# Tuning a nanobody against a Methanogenium protein

Target sequence: MTRDDVQAAFEAGIKLGALYHQWVGTPISPDTAKSVETAIANAVALQPCVDSVSVTINTNMMEINSFGYSELAGKMLEVEIQTTVEDITCTASLKFDGEYPLMEIIDIDDRTGHPGN

Starting nanobody: QVQLVESGGGLVQPRGSLRLSCAASGFVDGILMMSWYRQAPGKEREMVSTILIPFDIKNYSDSVKGRFTISRDNAKNTVYLHMNSLKPEDTAVYYCNAFLRGRAPWGQGTQVTVSS

Predicted complex (target, then binder):
């Protein structure tokens, strides 16, 4: 584990955390969920260090209120993100595990791995 | 602390057009969604259209799709509902609603009447 490994994992974690806190509570409905998925992914993809991000909102968990929408809950989110610092790429996920919307490091990969770089 | 003021209602003939405005004032930072609802006499208030502010994502009830358009003027904190091809069943009081963290204030409403 190098400093760049730690930094790549940190970037993935902070992006997932920021995504969670920025968008949880957003009013959504089954009709708007796909558009919101795309909008969140596009916004996160613009951030530094982000290679890719995918966002899925589980509409089966929505509880529609009298206004006709649900507030986005963390348990509804499934996110996978890849961040790169120097030549180190971290893959991390946010996913409900049945009890908690869990954020995890999935993999850390050195895409160069070459001595002398 | 957010006030919503609707305007633009009135009497219009069938197949006519009308534009409603909802101006938001006060502590408008943090508004996440602005919406139009309507209530006809003896009926429940129903959603007409919504706009999710951060993403400009628009939604419409089936009864108004293709006839109504929601839009927003960012500089003025104002949302519009452009209503085309109006029908007598569109007659209602139209209300603006804003969603903020912890609250969802309403405007006082503007009457739209579609008659021959």
């Amino acid at each position: 584990m190098t400093r760049d490994d730690v930094q790549a994992a940190f970037e993935a974690g902070i992006k997932l955390g920021a995504l969670y806190h920025q968008w949880v509570g957003t009013p959504i409905s089954p009709d708007t969920a796909k558009s919101v998925e795309t909008a969140i992914a596009n916004a996160v993809a613009l951030q530094p260090c982000v290679d890719s991000v995918s966002v899925t909102i589980n509409t089966n968990m929505m509880e529609i209120n009298s206004f006709g929408y649900s507030e986005l809950a963390g348990k509804m989110l499934e996110v996978e993100i890849q961040t790169t610092v120097e030549d180190i790429t971290c893959t991390a996920s946010l996913k409900f595990d049945g009890e908690y919307p869990l954020m995890e490091i999935i993999d850390i990969d050195d895409r160069t791995g070459h001595p002398g770089n | 602390q957010v006030q919503l003021v609707e305007s633009g209602g009135g009497l219009v003939q069938p197949r006519g057009s009308l534009r409603l405005s909802c101006a938001a004032s006060g502590f408008v930072d943090g508004i996440l969604m602005m919406s139009w609802y309507r209530q006809a006499p003896g009926k429940e208030r129903e959603m007409v259209s919504t706009i999710l502010i951060p993403f400009d994502i628009k939604n419409y009830s089936d009864s108004v799709k293709g006839r109504f358009t929601i839009s927003r003027d960012n500089a003025k904190n104002t949302v519009y509902l452009h209503m085309n091809s109006l029908k007598p069943e569109d007659t209602a009081v139209y209300y603006c609603n804003a969603f903020l963290r912890g609250r969802a204030p309403w405007g006082q409403g503007t009457q739209v009447t579609v008659s021959s």

The target is a dihydroneopterin aldolase family protein from Methanogenium. Its site spans a helical patch (Trp23, Thr32, Ser35, Val36, Ala39), strand residues (Thr26, Pro27, Tyr69, Glu71) and a loop bearing Phe67.

All structures and binding changes here are computed, not measured. Each variant is built on the best design so far, the incumbent, and compared with it. Numbering runs sequentially along each chain, not by an antibody scheme, and substitutions are always in the nanobody.

## 1. I57A + N59E + N97Y

In CDR2, Ile57 packs against the target's Thr32, Ser35 and Val36, and Asn59 against Thr32. CDR3's Asn97 meets the target's Phe67.

Q: True or false: predicted binding changes very little.

A: False; it deteriorates sharply, and no reliable pose emerges. Alanine may leave a gap against the helix, though the other substitutions could matter as much.

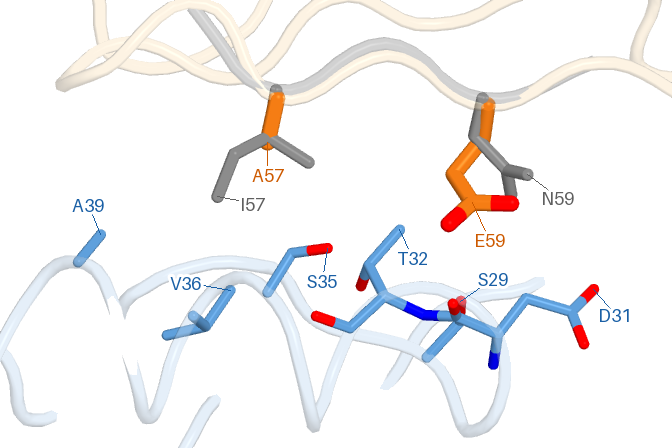
N59E and I57A near the target's Thr32, Ser35 and Val36, with old side chains gray, new ones orange and target residues blue. Throughout, dashed lines are the polar contacts of just the one model drawn; only those that persist from model to model count as bonds in the text.

## 2. L52F + N97R + F99L

CDR2's Leu52 rests on the target's Thr26 and Pro27, Asn97 on Phe67, and CDR3's Phe99 on Pro27, Tyr69 and Glu71.

Q: How does this variant stack up against the incumbent?

A: Far behind in predicted binding, with no trustworthy placement. Leucine gives up the flat ring at 99, which plausibly suits the target's proline and tyrosine.

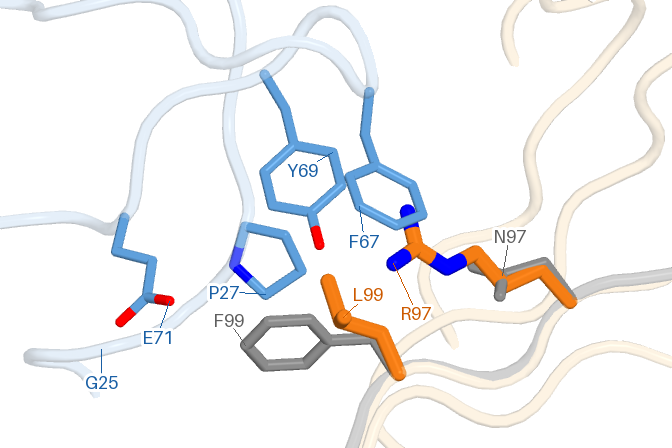
F99L and N97R beside the target's Pro27, Phe67 and Tyr69.

## 3. M33V + F99R + A104V

CDR1's Met33 shares the target's Pro27 and Tyr69 with Phe99, while CDR3's Ala104 touches the target's Phe67.

Q: Which direction does predicted binding move?

A: Steeply downward, leaving the pose uncertain. A shorter residue at 33 and a charge at 99 may together strip the nonpolar cover from those target rings.

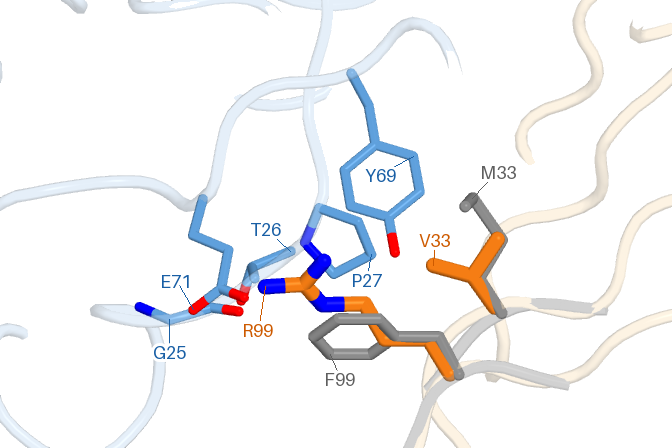
F99R and M33V near the target's Pro27, Tyr69 and Glu71.

## 4. D29S + L52I + F99Y

CDR1's Asp29 has no lasting contact. Leu52 and Phe99 both lean on the target's Pro27.

Q: Is this variant a stronger binder?

A: No, it is predicted to bind about as well, and the incumbent stays. The pose shifts: Ile52 meets the target's Trp23, Ser35, Val36 and Ala39, while Tyr99 lies along Gly25 to Pro27 and hydrogen-bonds to Val24's backbone. Ser29 remains uninvolved.

The nanobody's Leu32 trades the target's Pro27 for Gln22 and Trp23, and its Met33 trades Tyr69 for Thr26. Framework Tyr37 loses its hydrogen bond to the target's Phe67 backbone. Gains and losses apparently cancel.

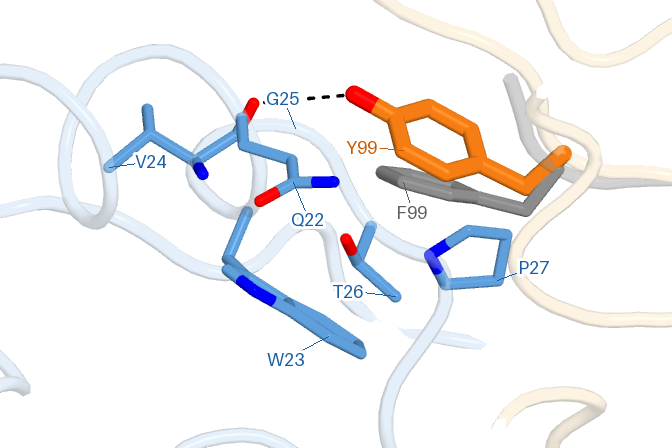
F99Y beside the target's Val24, Gly25, Thr26 and Pro27.

## 5. L32N + F55L + I57S

CDR1's Leu32 contacts the target's Pro27. CDR2's Phe55 lies against the target's Trp23 and Ala39, with Ile57 nearby on the helical patch.

Q: What happens to binding?

A: It is predicted to fall a long way, with no dependable pose. Smaller or more polar side chains probably cover this greasy patch less well.

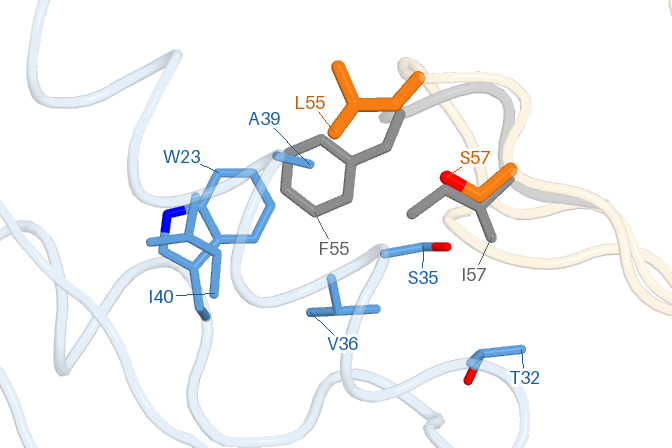
F55L and I57S facing the target's Trp23, Val36 and Ala39.

## 6. F55N + N97D + F99A

Phe55 covers the target's Trp23 and Ala39, while Asn97 and Phe99 engage its Phe67 and Tyr69, respectively.

Q: True or false: predicted binding barely changes.

A: False; it worsens greatly, and the placement is unresolved. Removing aromatic rings from both sides of the interface likely sacrifices substantial packing.

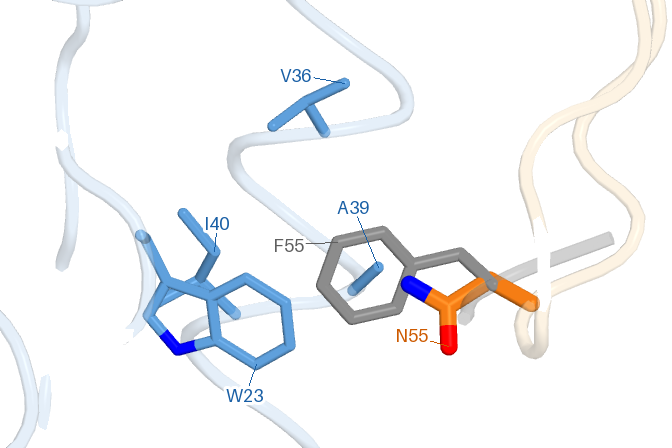
F55N near the target's Trp23, Val36 and Ala39.

## 7. I57T + N59H + F99H

Ile57 and Asn59 flank the target's Thr32, and Phe99 spans its Pro27, Tyr69 and Glu71.

Q: How does this variant compare with the incumbent?

A: It trails far behind in the prediction, without a settled pose. Threonine keeps branching and histidine keeps a ring, but their greater polarity may make burial costly.

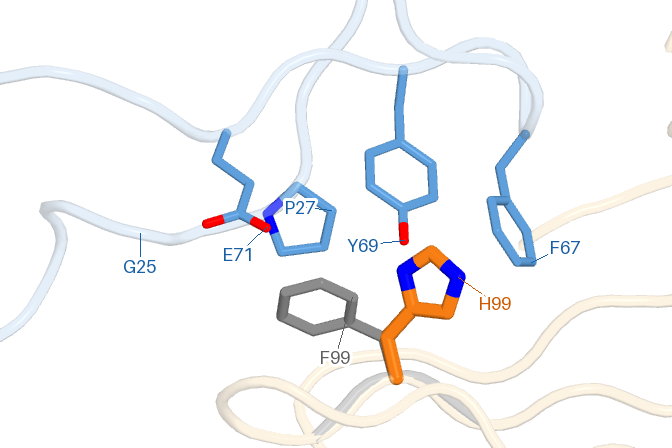
F99H among the target's Pro27, Tyr69 and Glu71.

## 8. L52F + F55L + I57V

Leu52, Phe55 and Ile57 form CDR2's hydrophobic face, covering the target's Pro27, Trp23 and Val36, respectively.

Q: Which way does predicted binding go?

A: Far downward, with no convincing pose. All the replacements are hydrophobic, which suggests that shape matters too, though no single culprit can be identified.

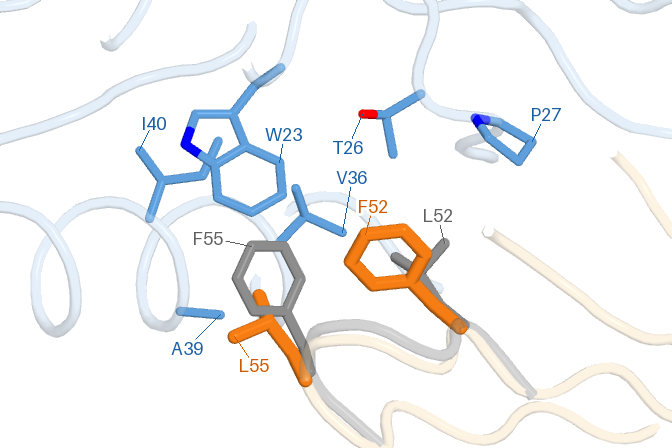
F55L and L52F near the target's Trp23, Thr26 and Pro27.

## 9. L32V + F55Y + N59R

Leu32 touches the target's Pro27, Phe55 its Trp23 and Ala39, and Asn59 its Thr32.

Q: Does this variant bind more strongly?

A: No, it is predicted to be much weaker, and its pose is unclear. Tyrosine's hydroxyl or arginine's bulk may fit poorly against the helical patch.

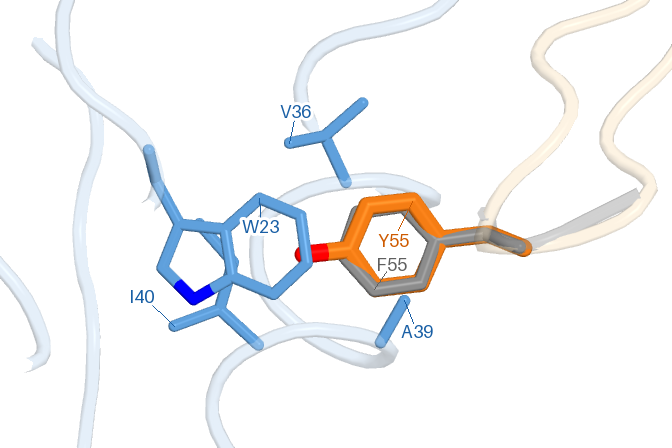
F55Y beside the target's Trp23, Val36 and Ala39.

## 10. L52E + F55W + N97R

Leu52 sits on the target's Thr26 and Pro27, Phe55 on Trp23 and Ala39, and Asn97 on Phe67.

Q: What becomes of binding here?

A: It is expected to drop heavily, and no firm pose appears. Placing charges against proline and phenylalanine is probably costly, and tryptophan may be too large.

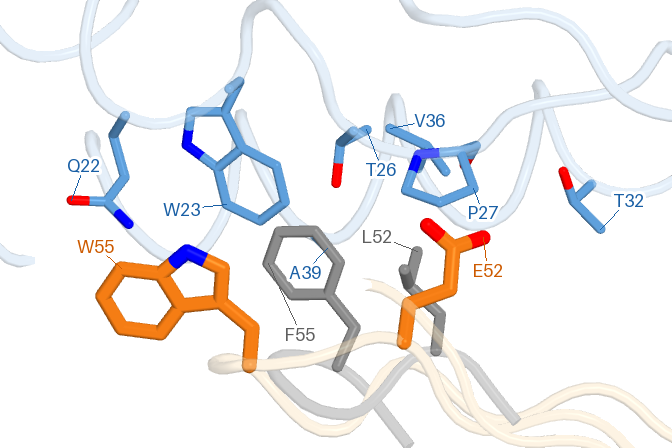
L52E and F55W near the target's Trp23, Thr26 and Pro27.

## 11. L32P + F99N + A104H

Leu32 and Phe99 converge on the target's Pro27, while Ala104 abuts its Phe67.

Q: True or false: predicted binding stays much the same.

A: False; it deteriorates badly, with no reliable placement. Proline could distort CDR1, and asparagine offers little of the packing surface that Phe99 supplied.

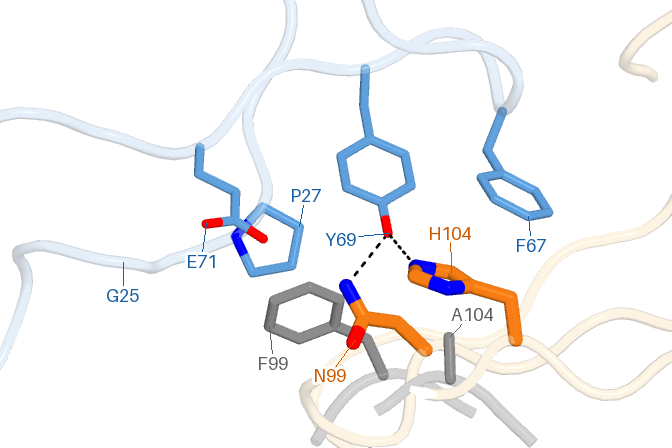
F99N and A104H near the target's Pro27, Phe67 and Tyr69.

## 12. P54K + I57V + F99Y

CDR2's Pro54 only grazes the target's Trp23. Ile57 contacts the target's Thr32, Ser35 and Val36, and Phe99 its Pro27, Tyr69 and Glu71.

Q: Where does this variant stand against the incumbent?

A: Far ahead in predicted binding, so all three substitutions carry forward. In a shifted pose, Tyr99 packs against the target's Pro27, Phe67 and Tyr69 and hydrogen-bonds to Asn65. Val57 meets the target's Trp23, Ser35 and Ala39, while Lys54 merely brushes Gln22.

The nanobody's Tyr37 leaves the target's Phe67 to hydrogen-bond with Tyr69, and Phe55 loses Ala39. Asn59 gains a hydrogen bond to the target's Ser35, and Arg101 a salt bridge to Glu71.

Tyrosine seems to suit this spot by keeping the ring while adding a polar tip. Yet F99Y and I57V each appeared earlier without a gain, so the credit belongs to the combination.

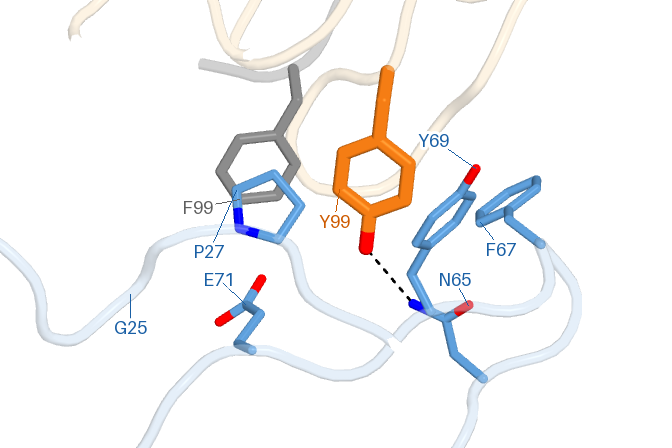
F99Y among the target's Pro27, Asn65, Phe67 and Tyr69.

## 13. F55Y + Y99V + G102I

Phe55 now rests on the target's Trp23, and Tyr99 links its Pro27, Asn65, Phe67 and Tyr69. CDR3's Gly102 skims the target's Phe67.

Q: In which direction does predicted binding shift?

A: Sharply downward, with no secure pose. Valine supplies neither ring nor hydroxyl, and replacing glycine may also constrain the loop.

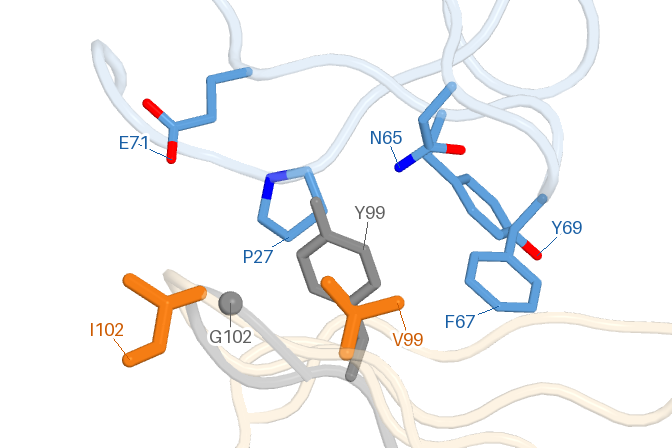
Y99V and G102I near the target's Asn65, Phe67 and Tyr69.

## 14. Y99F + G102I + R103G

Tyr99 hydrogen-bonds to the target's Asn65, while Gly102 and Arg103 lightly touch its Phe67.

Q: Is this a tighter binder?

A: No, the prediction is far weaker and the pose doubtful. Phenylalanine cannot make that hydrogen bond, and moving the glycine may reshape CDR3.

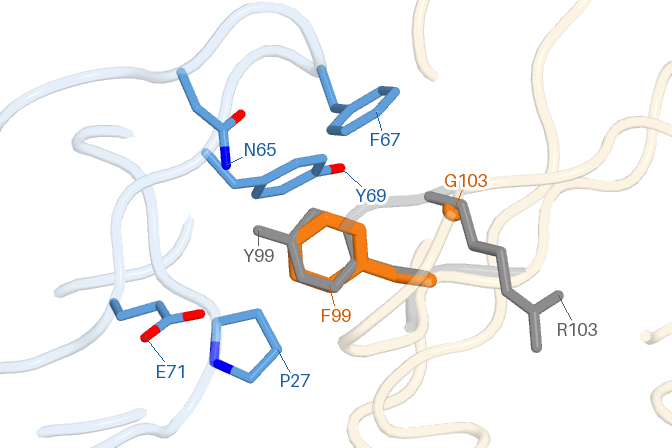
Y99F and R103G near the target's Asn65 and Phe67.

## 15. L52I + F55Y + Y99F

Leu52 covers the target's Thr26 and Pro27, Phe55 meets Trp23, and Tyr99 reaches Asn65.

Q: What do these substitutions do to binding?

A: Predicted binding plunges, and no clear pose remains. The shifted arrangement may rely on Tyr99's hydroxyl, but F55Y has also featured only in much weaker variants.

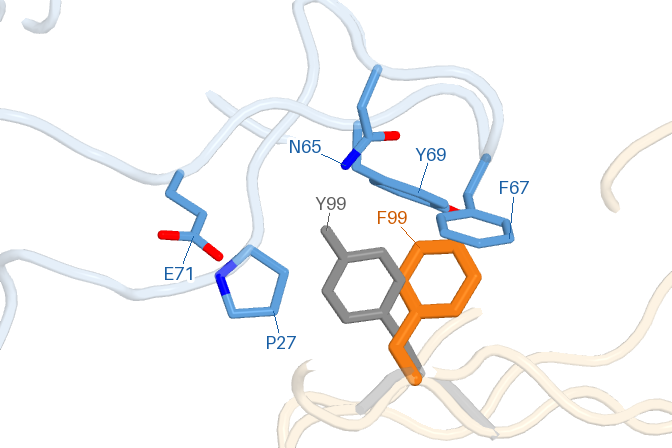
Y99F beside the target's Pro27, Asn65 and Tyr69.

## 16. D56N + K58I + A104M

In CDR2, Asp56 makes no persistent contact and Lys58 grazes the target's Ser35. Ala104 packs against the target's Phe67.

Q: True or false: predicted binding changes very little.

A: True, so the incumbent stays. Asn56 and Ile58 remain peripheral. Met104 reaches the target's Tyr69 as well as Phe67, but the extra contact brings no evident benefit here.

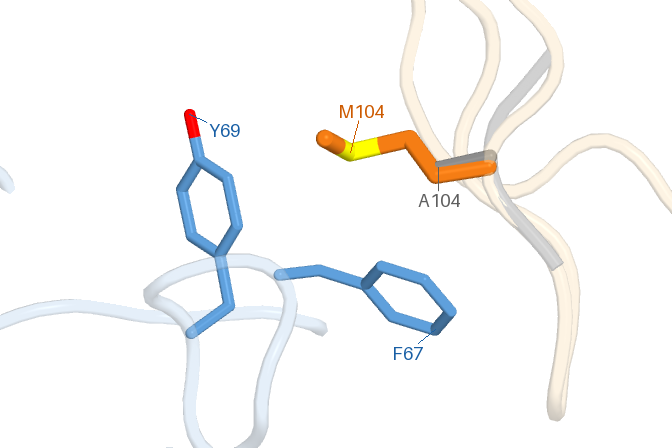
A104M beside the target's Phe67 and Tyr69.

## 17. S35Y + F55T + R101K

The nanobody's own Ser35, in CDR1, just reaches the target's Tyr69. Phe55 contacts the target's Trp23, and Arg101 pairs with its Glu71.

Q: How does this variant measure up to the incumbent?

A: Far behind in predicted binding, with an uncertain placement. Lysine keeps the charge, so lost aromatic packing at 55 or crowding at 35 seems the likelier cause.

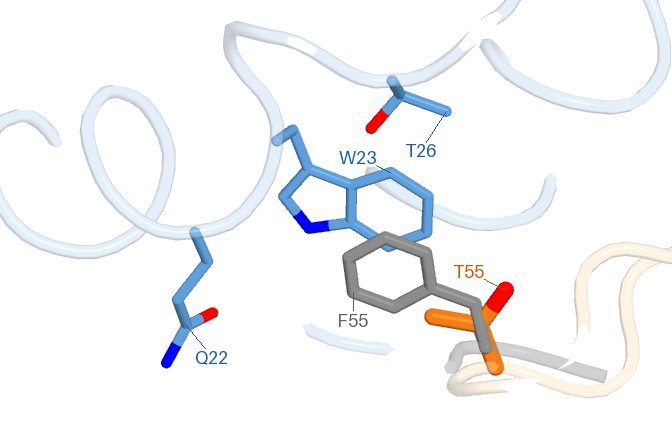
F55T near the target's Gln22, Trp23 and Thr26.

## 18. T50P + Y99W + R103Y

CDR2's Thr50 brushes the target's Thr32 and Tyr69, and Arg103 its Phe67. Tyr99 nestles among the target's rings and bonds to Asn65.

Q: Which direction does predicted binding take?

A: Steeply downward, without a credible pose. Tryptophan is bulkier and lacks the hydroxyl, while proline may disrupt the nanobody's backbone.

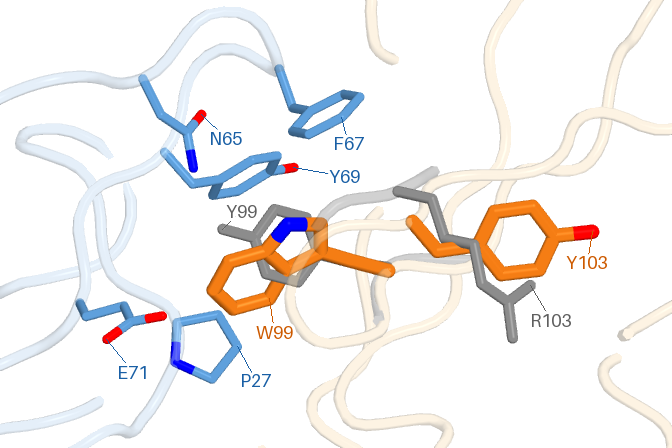
Y99W and R103Y near the target's Asn65, Phe67 and Tyr69.

## 19. L32K + R103S + A104M

Leu32 packs against the target's Pro27. Ala104 rests on the target's Phe67, which Arg103 only skims.

Q: Is this variant a stronger binder?

A: Yes, it is predicted to be stronger and becomes the incumbent. Lys32 keeps the contact with the target's Pro27 and hydrogen-bonds to Gly25's backbone. Met104 spans the target's Phe67 and Tyr69, while Ser103 stays marginal. Tyr99 gains a hydrogen bond to the target's Glu71 as Arg101 loses its salt bridge there.

Lysine plausibly fits because its hydrocarbon stem packs while its amine reaches the backbone. Still, no substitution is tested alone, and A104M earlier accompanied no gain.

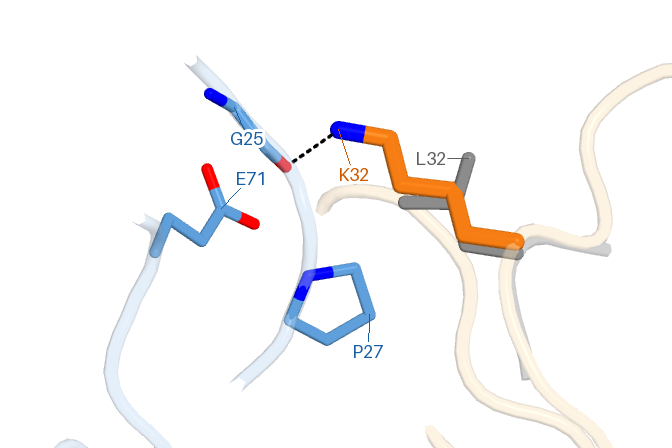
L32K near the target's Gly25, Pro27 and Glu71.

## What this target wants

The best design overall is variant 19, carrying L32K + P54K + I57V + F99Y + R103S + A104M. It has a confidently modelled interface and far better predicted binding than the start.

Final sequence: QVQLVESGGGLVQPRGSLRLSCAASGFVDGIKMMSWYRQAPGKEREMVSTILIKFDVKNYSDSVKGRFTISRDNAKNTVYLHMNSLKPEDTAVYYCNAYLRGSMPWGQGTQVTVSS

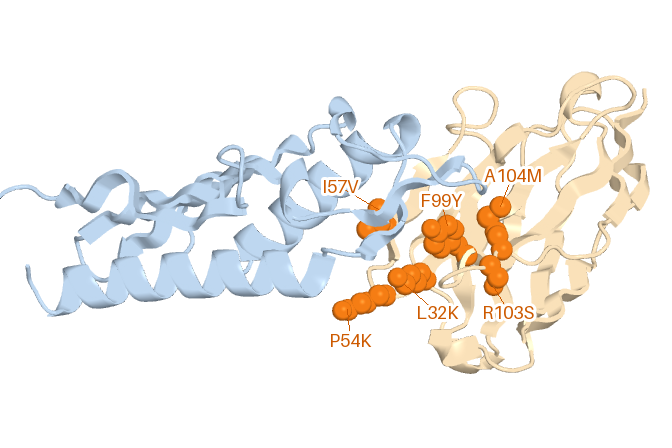
The final complex, with the target pale blue, the nanobody pale orange and side chains that differ from the start as orange spheres.

The predictions favor a close-fitting hydrophobic CDR2: Leu52 on the target's Thr26 and Pro27, Phe55 on Trp23, and a branched residue such as Val57 against Trp23, Ser35 and Ala39. Alongside, Asn59 offers a small polar group to the target's Asp31 backbone.

Across the site, they favor Tyr99, whose ring packs among the target's Pro27, Phe67 and Tyr69 while it hydrogen-bonds to Asn65 and Glu71. Flexible Met33 and Met104 add nonpolar cover there. Lys32 and Tyr37 supply hydrogen bonds to the target's Gly25 and Tyr69, respectively.

The predictions argue against replacing Phe55 or Asn97, putting anything but tyrosine or phenylalanine at 99, reverting Tyr99 once the pose has shifted, or making 52 or 57 polar. Since substitutions always came in groups, these are patterns across variants rather than isolated effects.